A tryptophan just beyond a Cys-Pro-Val-Cys motif marks the site studied here, on a bacterial cysteine-rich CPCC domain-containing protein. The binder was an antibody Fv. All structures and outcomes were computed, with no assay behind them.

Target: MMQEKESRLPCPCCESLTIGVRDDYEICPVCGWEDDPVQSDDPTFAGGANQSSLNEARKHWQTTRTKVH

Starting design: VH: EVQLVESGGGLVQPGGSLRLSCAASGFPGPIPTLHWVRQAPGKGLEWVAVIFARWGSQAYADSVKGRFTISADTSKNTAYLQMNSLRAEDTAVYYCARRRLDSGILSAYWGQGTLVTVSS VL: DIQMTQSPSSLSASVGDRVTITCRASQDIRDMLAWYQQKPGKAPKLLIYSADILQSGVPSRFSGSGSGTDFTLTISSLQPEDFATYYCQQEKRRKQTFGQGTKVEIK

A model of the two together, with the target as the first chain:
């Protein structure tokens, strides 16, 4: 049995523990962010695997969570 | 109470067009990541398309690329599949599907499907 | 693209039998594999995600194993309600392809 089975890394966008291997284009099942190493290395870069940049995605995600009523 | 409901299926001639809708209800909050999956009569599941509406990203199966377009209207919590240049082999029940993390559990949600028949 | 190959395509079994279904990915997908059950006229139902995590409400006779490219779904003691078609699906990439399915029929 793999010891790291439940060891997960936070999604670069939503921080949910959903990523198994960083920078390998894994899809976060919570928010849909594709873990593109270019966009992780440059959070201002748009048009990679995700059309939005990581900075834009993080801001949108944080805004959604803070407006819960 | 969480639901995905497909609509827009029907009978269409080869070369024709249809637009499918997937209306999401009971989901708290933002634009979902949505997949379309189809199943021809008596056949297996075939993944068709995905939209990541928040990040402006889509992907398509090679069998439909260039003919089908997935889109979303976030204000209506609805995804769409525009199907053009339809062929007999596109005949299938079309499902929309979504995954959601809820209290640490990844749940899967599927609609009941909508039938598309492409026939002369 | 990642291709998923299931084996067998169909099988016949009796209530109480141990059933094993395999799925092979054309590339390493780590543990990013789901198993679904589908009955005629119904949408697929998620049984197992992340290769071996049992979905809430799914009986413990279902289990999954594997990592990388080779995966197994096991039903330890087949019940009447388990006669269905089973699919694996990879979730590593955005093109989330399915295996061709395994139909489990009553013997």

Numbering is sequential along each chain. Binder residues are labelled HC (heavy chain) or LC (light chain), and all others belong to the target.

## Candidate 1

Carrying HC F52M/G56L and LC R94Y, the binder formed a weaker predicted interaction than the starting design. Originally, HC Phe52 in CDR-H2 lay against Ile27 and Gly32, HC Gly56 grazed Gln51, and LC Arg94 in CDR-L3 paired with Glu34. The candidate could not be placed reliably, leaving the cause unclear.

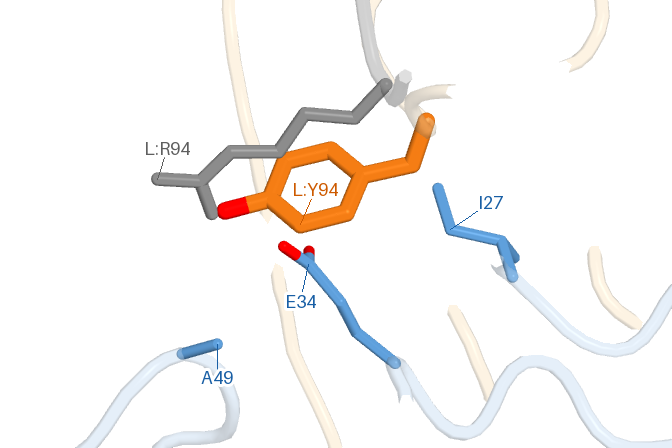
LC R94Y near target Ile27, Glu34 and Ala49, with the old side chain gray, the new one orange and the target blue. Dashes in these pictures mark polar contacts in a single prediction; the text follows the consensus of the predictions, so the two can differ.

## Candidate 2

Where HC L101D was made in CDR-H3, predicted affinity fell. The leucine had rested on Val30. No dependable pose emerged, but a carboxylate is plausibly a poor partner for that nonpolar side chain.

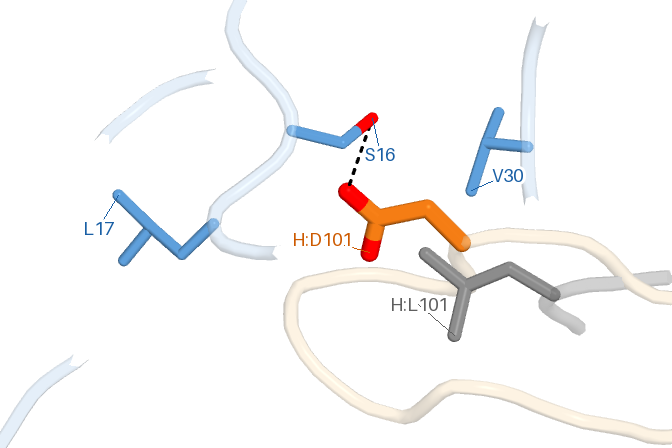
HC L101D with target Ser16, Leu17 and Val30.

## Candidate 3

For HC W55L, the affinity prediction came back sharply up, making this the best design so far. The CDR-H2 tryptophan had spread across Cys13, Cys31, Gly32, Trp33, Asn50, Ala57 and His60. Leucine kept both cysteines, Ala57 and His60, and added Trp61.

The binder shifted, letting HC Arg54 hydrogen-bond with His60 and Trp61 in the target's helix. A smaller hydrophobic group probably seated the loop better.

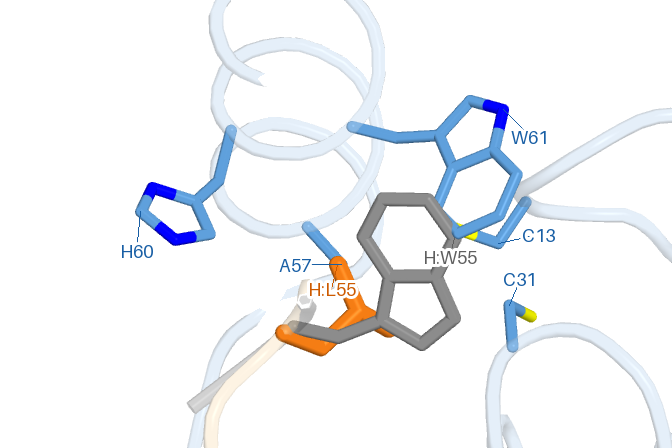
HC W55L with target Cys13, Cys31, Ala57, His60 and Trp61, the old binder laid onto the new pose.

## Candidate 4

Introduced into the best design so far, LC K92R produced a large loss in predicted binding. This CDR-L3 lysine had formed a salt bridge with Asp24, packed against Glu26 and bonded backbone to backbone with Ile27. Arginine kept the bridge and bonded to the Tyr25 backbone, but lost Glu26 and Ile27. Shape seemed to matter as well as charge.

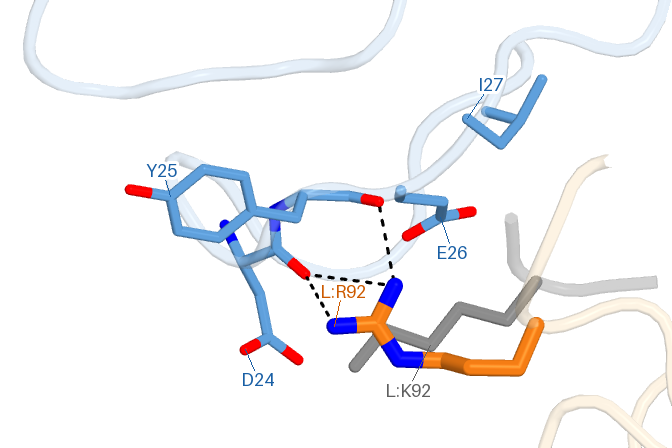
LC K92R with target Asp24, Tyr25, Glu26 and Ile27.

## Candidate 5

With LC R30N, the modelled interaction was weaker than that of the best design so far. In CDR-L1, arginine had bridged to Glu6 and Glu26, despite the nearby positive charge of Arg8. Asparagine touched Val21 and hydrogen-bonded to Glu26, apparently too little to replace those salt bridges.

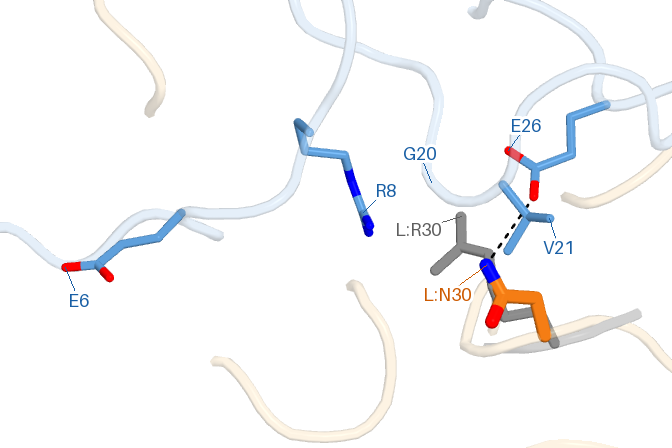
LC R30N with target Glu6, Arg8, Gly20, Val21 and Glu26.

## Candidate 6

Where HC G29Y/T33N/R54S was made, predicted affinity climbed, and these edits were carried forward. In CDR-H1, HC Tyr29 packed against His69, which glycine had only brushed, while HC Asn33 stayed peripheral. HC Ser54 kept contact with Trp61 and Thr64 but gave up arginine's reach to His60 and Arg65. HC Leu55 traded His60 for Trp33. No single edit could be credited.

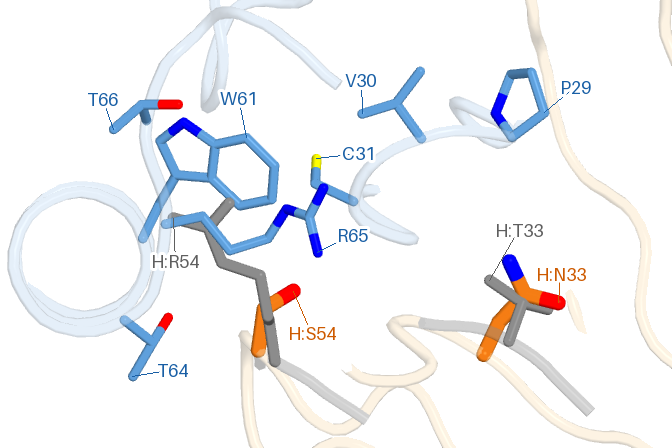
HC R54S/T33N with target Pro29, Val30, Trp61, Thr64 and Arg65.

## Candidate 7

For HC R99I/L101D with LC K92R, the affinity prediction pointed down. In a shifted pose, HC Ile99 found Pro29, where arginine had lacked a steady partner. However, HC Asp101 left Val30 for Ser16, and LC Arg92 only skimmed Asp24 through Ile27. Both of those edits had already been unfavorable alone.

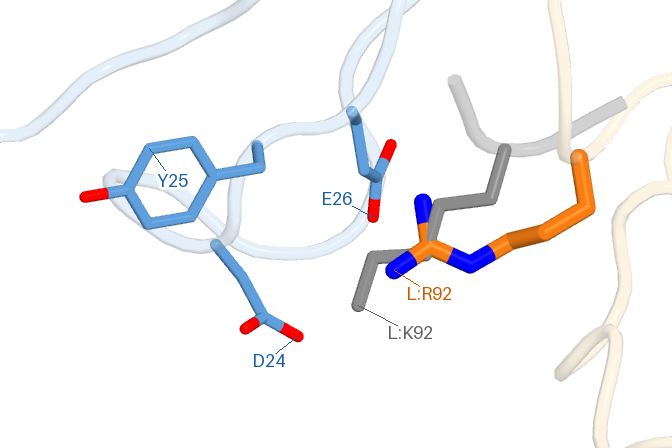
LC K92R with target Asp24, Tyr25 and Glu26.

## Candidate 8

Introducing HC Y29Q/S54I/L55S caused a large loss in predicted binding. The pose moved, HC Gln29 met Arg65 instead of His69, and HC Ile54 lay along His60, Trp61 and Thr64. HC Ser55 scarcely reached Cys31, vacating the hollow that leucine had filled. That lost hydrophobic packing was a likely contributor.

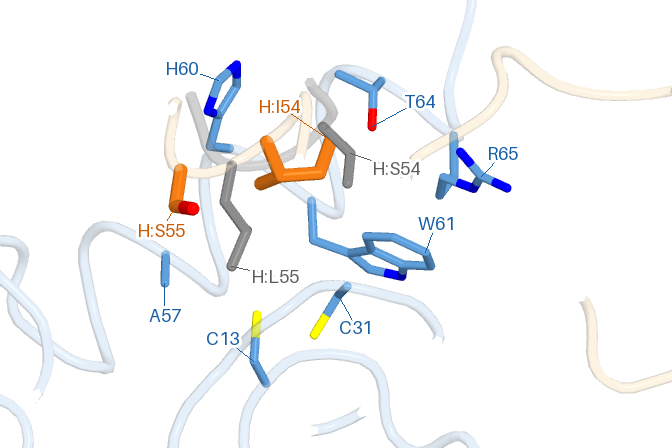
HC S54I/L55S with target Cys13, Cys31, Ala57, His60, Trp61 and Thr64.

## Candidate 9

Carrying HC P32Q/G104V and LC K92Y, the binder had a far weaker predicted interaction than the best design so far. HC Gln32 improved on proline's glancing contact by packing against Val30 and Trp61, while HC position 104 stayed unengaged. LC Tyr92 lost the Asp24 salt bridge and the Ile27 backbone bond, again suggesting that lysine suited this spot.

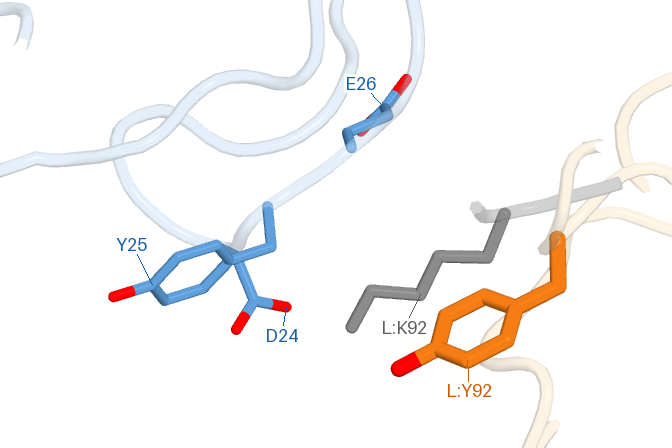
LC K92Y with target Asp24, Tyr25 and Glu26.

## Candidate 10

With HC Y29V/P30I/S54T in place, predicted affinity declined. HC Val29 lost tyrosine's contact with His69, and HC Ile30, like the proline before it, had no steady partner. HC Thr54 kept serine's contacts and added a bond to His60. Losing the aromatic ring may have outweighed that addition.

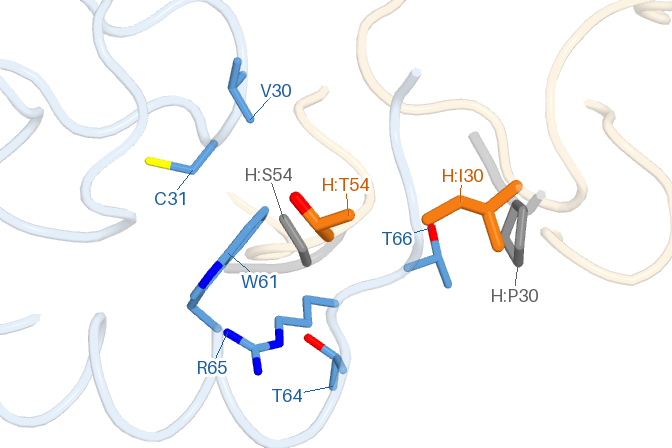
HC S54T/P30I with target Val30, Cys31, Trp61 and Thr64.

## Candidate 11

For HC S103N with LC R30Y/D31Y, predicted affinity was steeply down. HC position 103 remained out of contact. LC Tyr30 met Asp24 and LC Tyr31 met Gln3 and Lys5, but the former's bridges to Glu6 and Glu26 vanished, as did the latter's to Lys5 and Arg8. The binder shifted, and HC Leu55 lost both cysteines. Rings seemed poor substitutes for complementary charges.

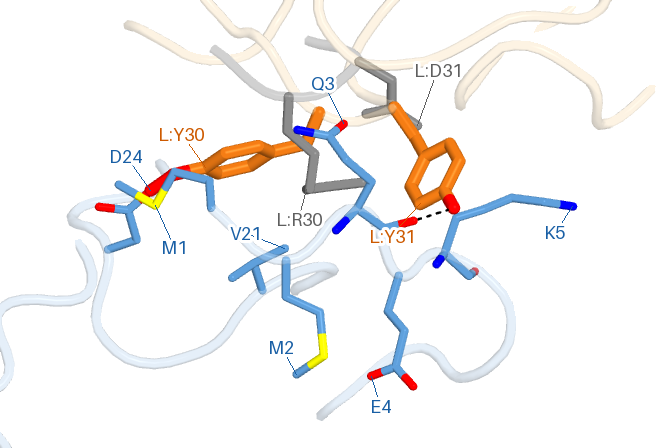
LC D31Y/R30Y with target Gln3, Lys5, Val21 and Asp24.

## Candidate 12

Introduced together, HC L55Y and LC Y49L/D52Q reduced predicted binding. In an altered pose, HC Tyr55 hydrogen-bonded to the Cys31 and Trp33 backbones but lost leucine's packing against both cysteines and Trp61. LC Gln52 in CDR-L2 gave up the Lys5 salt bridge, and LC framework position 49 had no steady contact either way. Aromatic bulk or lost charge could explain the result.

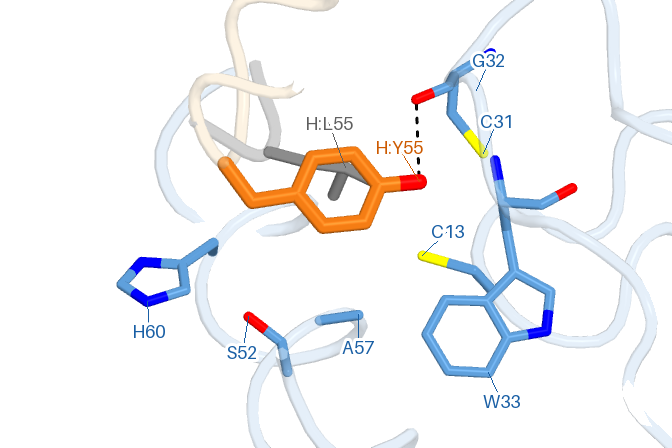
HC L55Y with target Cys13, Cys31, Trp33, Ala57 and His60.

## Candidate 13

Carrying HC P28T/P32N/L55I, the binder formed a stronger predicted interaction and became the best design so far. HC Thr28 stayed clear of the target. HC Asn32 hydrogen-bonded to the backbone of Val30, which proline had only grazed. HC Ile55 exchanged Cys13 for Gly32 while retaining Cys31, Trp33, Ala57 and Trp61. The new bond and the repacking may both have helped.

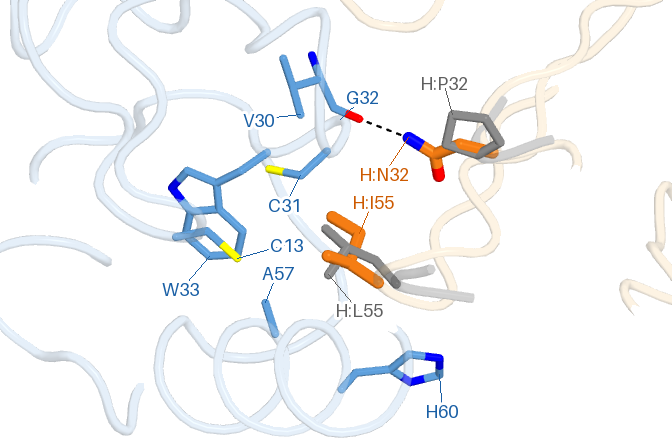
HC L55I/P32N with target Cys13, Val30, Cys31, Gly32, Trp33 and Ala57.

## Candidate 14

Where HC I55V was made, predicted affinity dropped sharply. Valine still touched Cys31, Gly32 and Ala57 and gained a backbone bond with Ser52, but it lost Trp33 and Trp61. Being one carbon shorter, it apparently could not span the hollow.

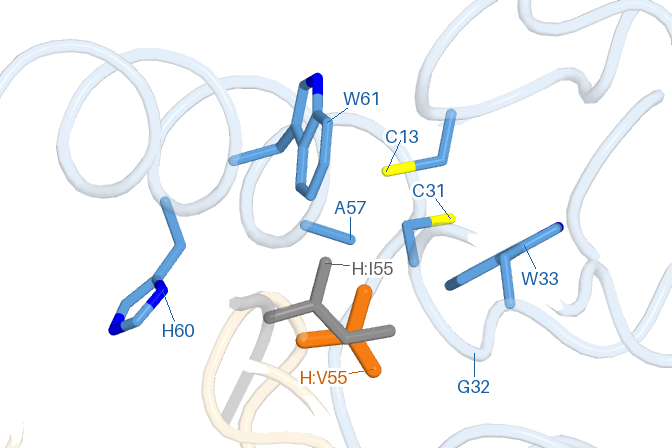
HC I55V with target Cys31, Gly32, Trp33, Ala57 and Trp61.

## Candidate 15

For HC L101D with LC R30N/K92R, the affinity prediction came back lower. The pose changed, HC Asp101 lost Val30, and LC Asn30 lost both glutamate bridges. LC Arg92 this time paired with Asp24 and Glu26 and kept the Ile27 bond. That may explain why the decline was milder than for LC K92R alone, although the parent design also differed.

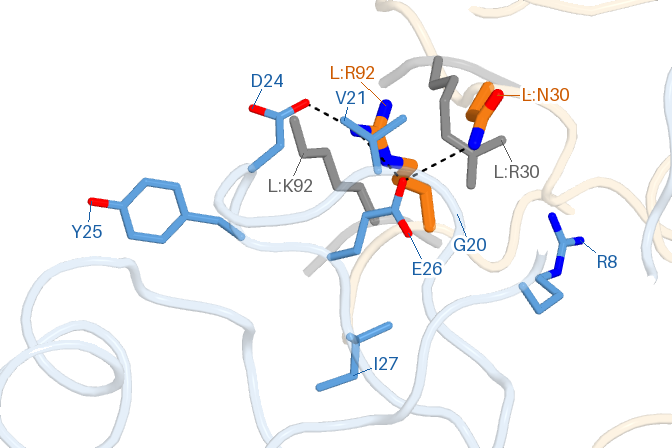
LC K92R/R30N with target Gly20, Val21, Asp24, Glu26 and Ile27.

## Candidate 16

Adding HC F52Y/L106F and LC R30L produced a large loss in predicted binding. As the binder shifted, HC Tyr52 held Cys31 and Gly32 but lost Ile27, and HC Phe106 lost leucine's faint contact with Pro29. LC Leu30 touched Val21 but could not pair with the glutamates, a shortcoming shared by every replacement tried there.

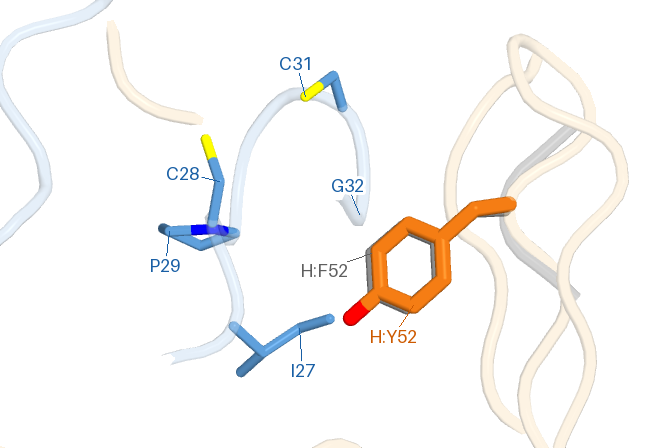
HC F52Y with target Ile27, Pro29, Cys31 and Gly32.

## Candidate 17

With HC I55V and LC I53F/K92R, the modelled interaction was far weaker than that of the best design so far. HC Val55 lost Ala57 and Trp61, LC Phe53 loosened isoleucine's contact with Lys5, and LC Arg92 again lost Glu26 and Ile27. The valine and arginine edits had each been costly alone, so the phenylalanine could not be judged.

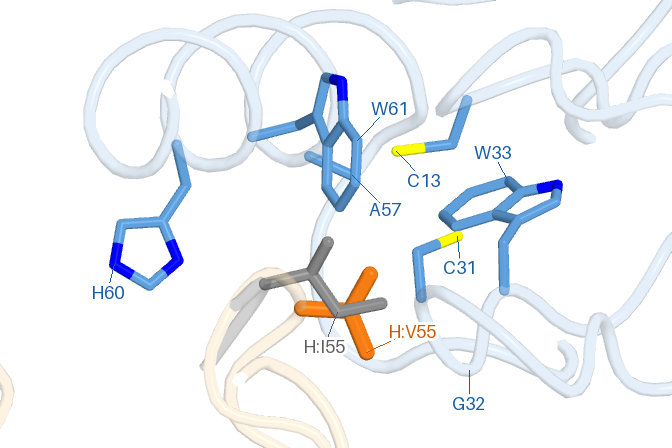
HC I55V with target Cys31, Gly32, Trp33, Ala57 and Trp61.

## Candidate 18

Where HC R100T was made, predicted affinity was essentially preserved. Neither side chain at this CDR-H3 position engaged the target steadily, which probably explains the tolerance. The edit was not kept.

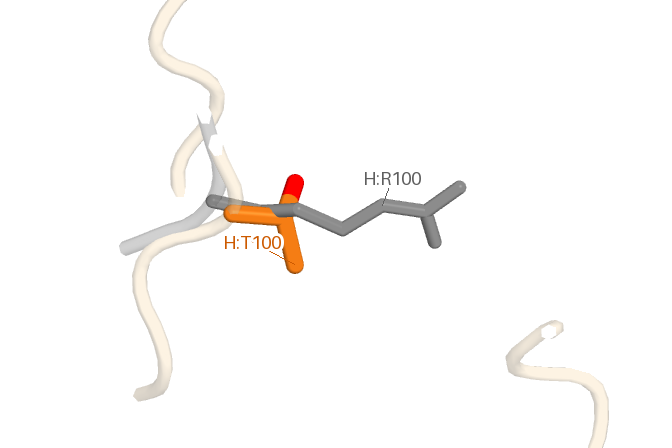
HC R100T, with no target residue close enough to be drawn.

## What the target wants

Candidate 13 was the best overall, with a confidently modelled interface and much stronger predicted binding than the start. It carried HC P28T/G29Y/P32N/T33N/R54S/W55I and an unchanged LC.

Final design: VH: EVQLVESGGGLVQPGGSLRLSCAASGFTYPINNLHWVRQAPGKGLEWVAVIFASIGSQAYADSVKGRFTISADTSKNTAYLQMNSLRAEDTAVYYCARRRLDSGILSAYWGQGTLVTVSS VL: DIQMTQSPSSLSASVGDRVTITCRASQDIRDMLAWYQQKPGKAPKLLIYSADILQSGVPSRFSGSGSGTDFTLTISSLQPEDFATYYCQQEKRRKQTFGQGTKVEIK

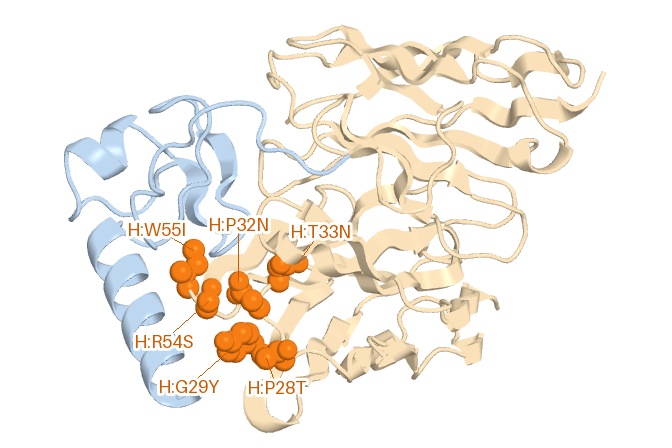
The final complex, with the target pale blue, the binder pale orange and side chains that differ from the start as orange spheres.

Above all, the predictions favored a medium-sized aliphatic residue, leucine or isoleucine, at HC position 55, amid Cys31, Trp33, Ala57 and Trp61. Tryptophan appeared too bulky and valine too short. Around it, they favored HC Leu101 on Val30 and, less certainly, HC Phe52 on Ile27. HC Tyr29 near the target's C-terminus, HC Asn32 at the Val30 backbone and a small HC Ser54 against the helix were supported only in combination.

On the LC, the predictions favored matched charges: LC Arg30 for Glu6 and Glu26, and specifically lysine at LC position 92 for Asp24. Grouped edits also argued for keeping LC Asp31 and LC Asp52 beside Lys5, and LC Arg94 beside Glu34. They weighed against underfilling the hydrophobic hollow, placing an acid opposite Val30, or trading salt bridges for neutral side chains.